Substitutions in a nanobody designed against FlgB

The target was the flagellar basal body rod protein FlgB from Oxalobacteraceae: MFDLFSGQAKPRFHERALGLRAYRQELLASNIANADTPGYKAVDIDINGAIKNGANVDSGVELKYEVQSQGNIDGNTVDMDIARQKFAENALLYEFEVDRVKGFYKSMDDLLKNTPTR

The starting binder was this nanobody: QVQLVESGGGSVQAGGSLRLSCAASGQTSDLLIYGWFRQAPGKEREGVAALRAPPPREYYADSVKGRFTVSLDNAKNTVYLQMNSLKPEDTALYYCAADKTVSLTALSPSSYSYWGQGTQVTVSA

Residue numbers ran sequentially along each chain, without an antibody numbering scheme. Every structure and binding effect here, however believable, was computed and not measured.

The site had a helical side and a loop side. On the target's helical side, Y23, E26 and L27 met the binder's CDR2, while CDR3 reached R16, G19, L20 and also Y23. On the target's loop side, D58, G60 and V61 met CDR3, and L63 met CDR1. Each design made one substitution in the best design so far.

1. We began with R to G at position 52, in CDR2, where the arginine lay against the target's Y23 and formed a salt bridge with its E26. This was predicted to weaken binding greatly, and the arginine stayed. No reliable binding pose emerged, probably because glycine offered neither the charge nor the packing surface.

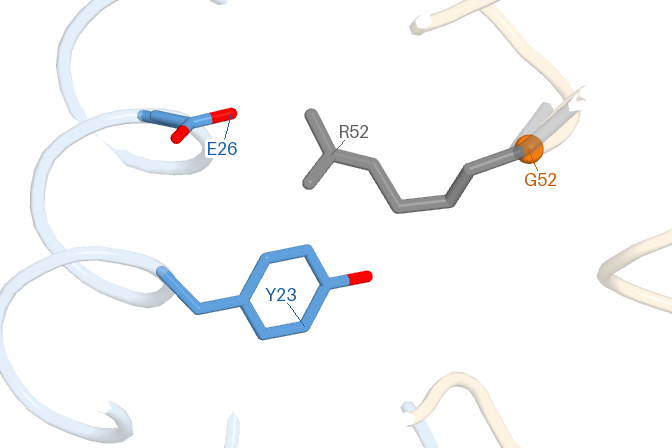
R to G at binder position 52 is shown with target Y23 and E26, with the old side chain in gray, the new residue in orange and the target in blue. Only one of the repeated predictions is pictured each time, with dashes for its possible hydrogen bonds; the description keeps to bonds found in a majority of the models.

2. Next came L to I at position 32, in CDR1, where the leucine touched the target's L63. Predicted binding was essentially unchanged, so the starting design remained the best so far. Isoleucine kept that contact, as one might expect of a similarly sized hydrophobic residue. Elsewhere, binder T101 and V102 gained packing against target E62 and V61, respectively, while binder L104 lost target L20.

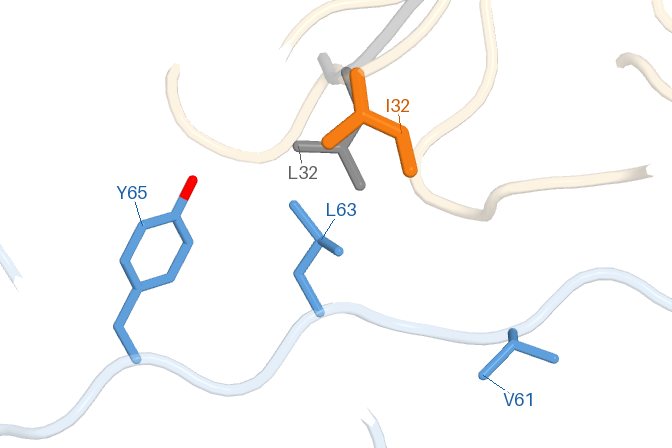
L to I at binder position 32 is shown with target V61, L63 and Y65.

3. This design made E to T at position 58, a CDR2 residue with no consistent target contact. It came out about level in the prediction and was not kept. Threonine made no lasting contact either, which probably explained the indifference, although the binder's neighboring R57 now touched target D3.

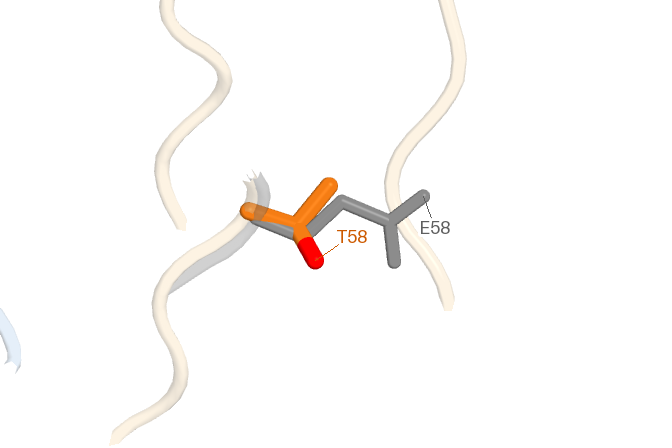
E to T at binder position 58 is shown, with no target residue near enough to draw.

4. Also in CDR2 was P to F at position 55, where the proline rested on the target's E26 and L27. The design came out far behind in the prediction and was dropped. It could not be placed on the target with confidence. Proline may have held the loop in shape, or the phenyl ring may have been too bulky beside the helix.

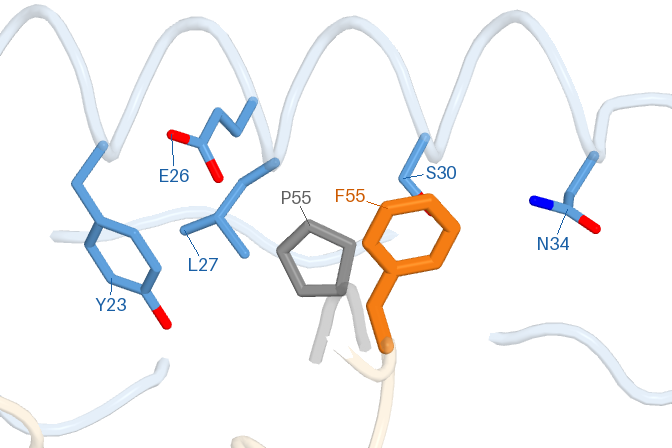
P to F at binder position 55 is shown with target Y23, E26, L27, S30 and N34.

5. In CDR3, V to I at position 102 replaced a valine that packed against target Y23 and shared a backbone hydrogen bond with target V61. The substitution was expected to reduce affinity sharply, so valine stayed. The pose became uncertain, suggesting that even one extra carbon might have crowded this junction of helix and loop.

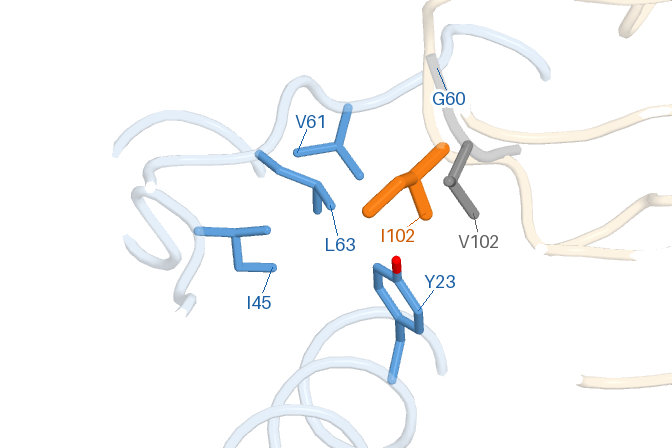
V to I at binder position 102 is shown with target Y23, I45, G60, V61 and L63.

6. Further along CDR3 came L to M at position 104, where the leucine nestled against the target's R16, G19 and L20. Predicted binding was far weaker, and leucine was retained. There was no dependable pose to inspect, but branched leucine plausibly filled the space over the target's glycine better than the longer, more flexible methionine.

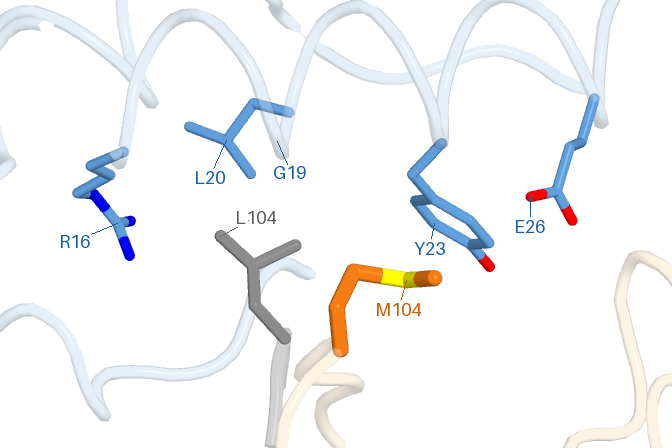
L to M at binder position 104 is shown with target R16, G19, L20, Y23 and E26.

7. With T to G at position 101, the design changed a CDR3 residue lying against the target's G60 and V61. It fell far behind in the prediction and was set aside. No convincing pose was found. Removing the side chain may have both cost packing and loosened the loop.

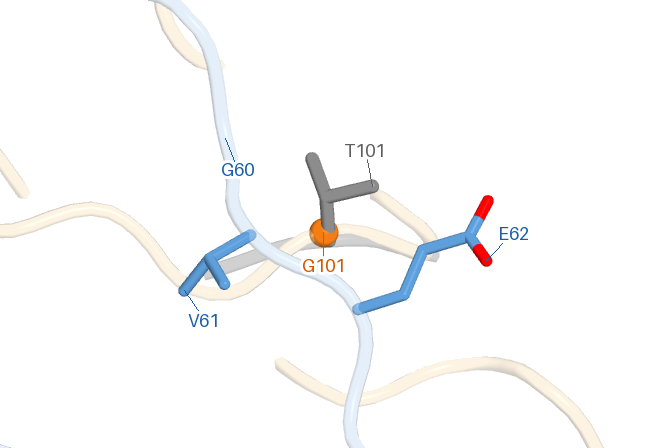
T to G at binder position 101 is shown with target G60, V61 and E62.

8. Then came T to I at position 101, replacing the same threonine against target G60 and V61. This was predicted to weaken binding, though less severely than glycine, and threonine stayed. The pose was again unresolved. Together, the two designs suggested a preference for a small side chain, perhaps a polar one.

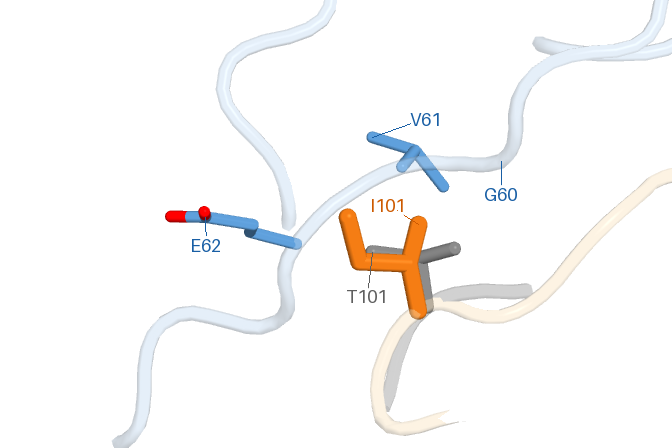
T to I at binder position 101 is shown with target G60, V61 and E62.

9. Back in CDR1, L to Y at position 32 replaced the leucine that touched target L63. The substitution was predicted to strengthen binding, and this became the best design so far. Tyrosine kept that contact and also reached target Y65. Its longer aromatic side chain apparently covered surface that neither leucine nor isoleucine reached. Meanwhile, binder P55 lost contact with target L27, and binder T105 lost its hydrogen bond to target D58.

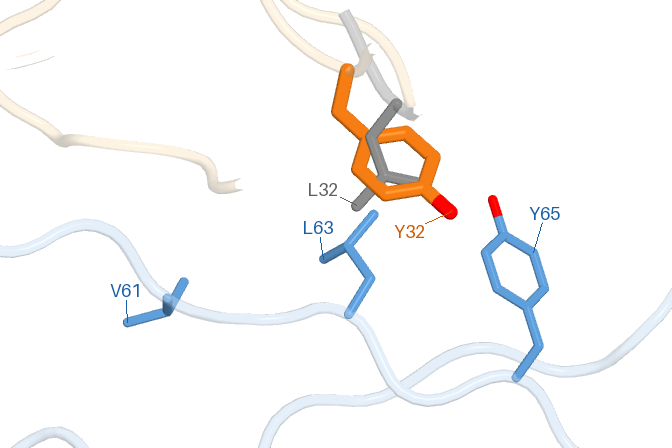
L to Y at binder position 32 is shown with target V61, L63 and Y65.

10. With Y32 carried forward, the binder received P to W at position 54. This CDR2 proline touched target L27 and L63, and its backbone hydrogen-bonded to target Y23. Expected affinity dropped steeply, so proline remained. The complex could not be modelled confidently; the large indole may have fitted poorly, or the loop may have needed proline's rigidity.

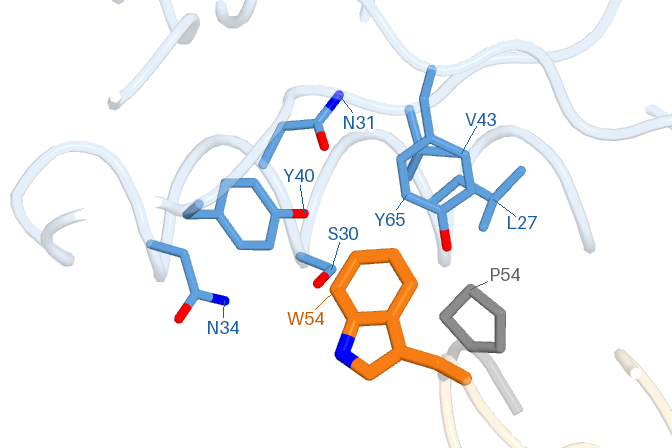
P to W at binder position 54 is shown with target residues including L27, S30, N31 and Y65.

11. The next design made S to L at position 103, in CDR3, where serine hydrogen-bonded to the backbone of target D58. It came out far behind in the prediction and was discarded. No trustworthy pose resulted, plausibly because leucine added bulk and had no hydroxyl to make that bond.

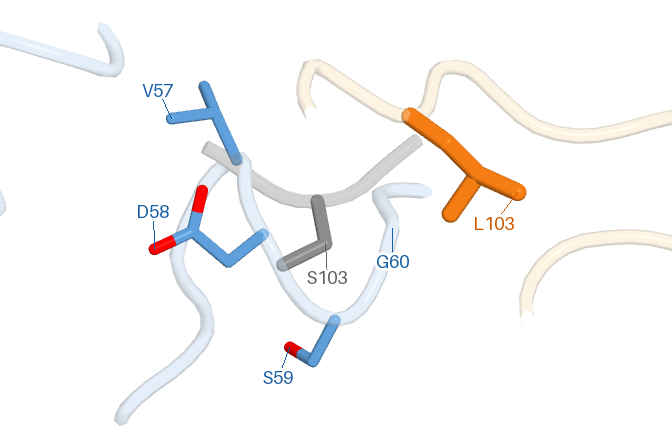
S to L at binder position 103 is shown with target V57, D58, S59 and G60.

12. In P to L at position 54, leucine replaced the proline that met target Y23, L27 and L63. This was predicted to weaken binding greatly and was not kept. As with tryptophan, the binder's placement was uncertain. Hydrophobicity alone seemed insufficient, pointing to proline's compact shape or its constrained backbone.

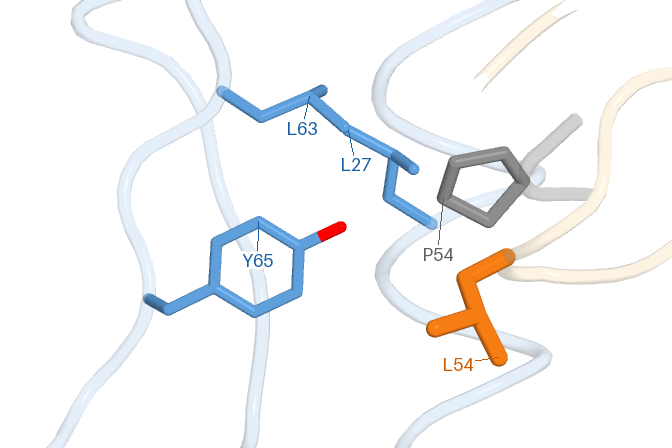
P to L at binder position 54 is shown with target L27, L63 and Y65.

13. Then came R to K at position 57, in CDR2. In the best design so far, this arginine lay against target D3 and formed salt bridges with both it and target E26. The substitution was expected to enhance affinity and was carried forward alongside Y32. Lysine itself held no consistent contact. However, binder T105 and S108 gained hydrogen bonds to target D58, and binder S110 packed against it. Binder L104 lost target F5, and binder L107 lost target G7 and Q8. The benefit may have been indirect, with the interface shifting from the target's N-terminal segment toward its loop.

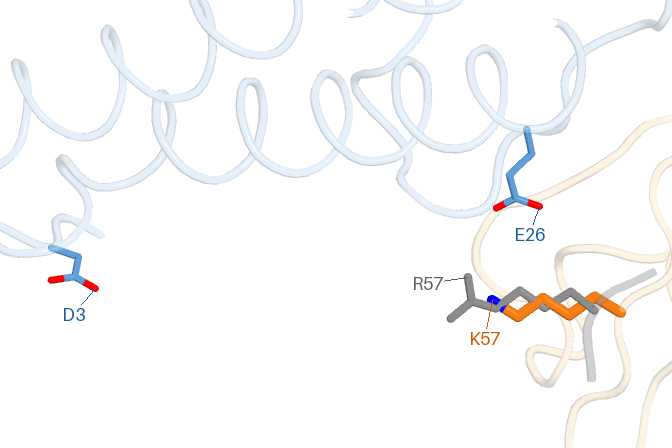
R to K at binder position 57 is shown with target D3 and E26.

14. On that background, A to L at position 106 changed a CDR3 residue with no stable target contact. The design came out ahead in the prediction and became the best so far. Leucine made no lasting contact either, so the contacts did not explain the gain.

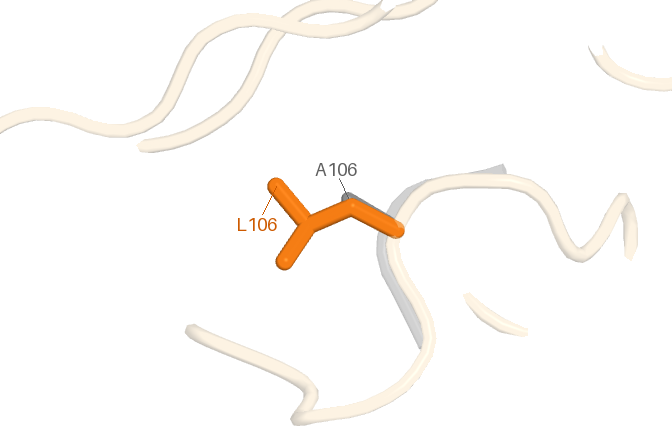
A to L at binder position 106 is shown, with no target residue near enough to draw.

15. In CDR2, R to Y at position 52 replaced the arginine that leaned on target Y23 and paired with target E26. Predicted binding was much weaker, and arginine stayed. No clear pose emerged. Tyrosine offered bulk that glycine lacked, but neither carried a positive charge, suggesting that the salt bridge mattered.

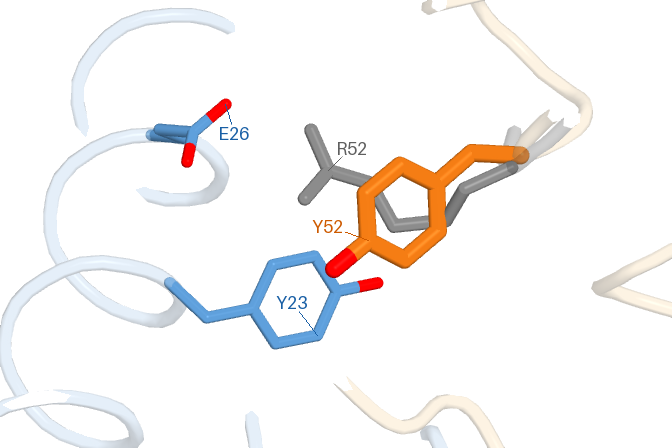
R to Y at binder position 52 is shown with target Y23 and E26.

The best design overall combined L to Y at position 32, R to K at position 57 and A to L at position 106. It came out far ahead of the start in the prediction, with moderate confidence in its modelled interface.

Its sequence was: QVQLVESGGGSVQAGGSLRLSCAASGQTSDLYIYGWFRQAPGKEREGVAALRAPPPKEYYADSVKGRFTVSLDNAKNTVYLQMNSLKPEDTALYYCAADKTVSLTLLSPSSYSYWGQGTQVTVSA

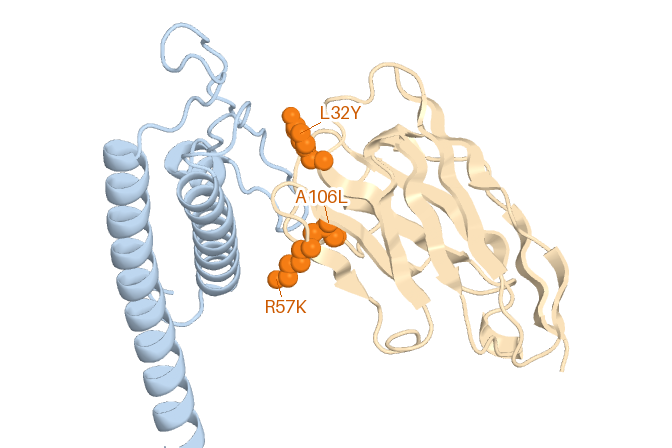
The final complex is shown with the target in pale blue, the binder in pale orange and the substituted side chains as orange spheres.

For this target, the predictions favored a binder with R52 supplying charge and packing at target E26 and Y23, and compact prolines at positions 54 and 55 against the helix. In CDR3, they favored small T101, closely fitting hydrophobic V102 and L104, and small hydroxyl-bearing residues around target D58: S103, along with T105, S108 and S110, which were never varied. At binder position 32, they preferred a tyrosine spanning target L63 and Y65. Binder K57 and L106 were also favored, although neither consistently touched the target.

The predictions argued against removing the binder's charge at position 52, replacing either proline with something larger, or trading S103 for a hydrophobic residue. They also disfavored reshaping the side chains at binder positions 101, 102 and 104; at the latter two, even conservative substitutions were expected to reduce affinity sharply.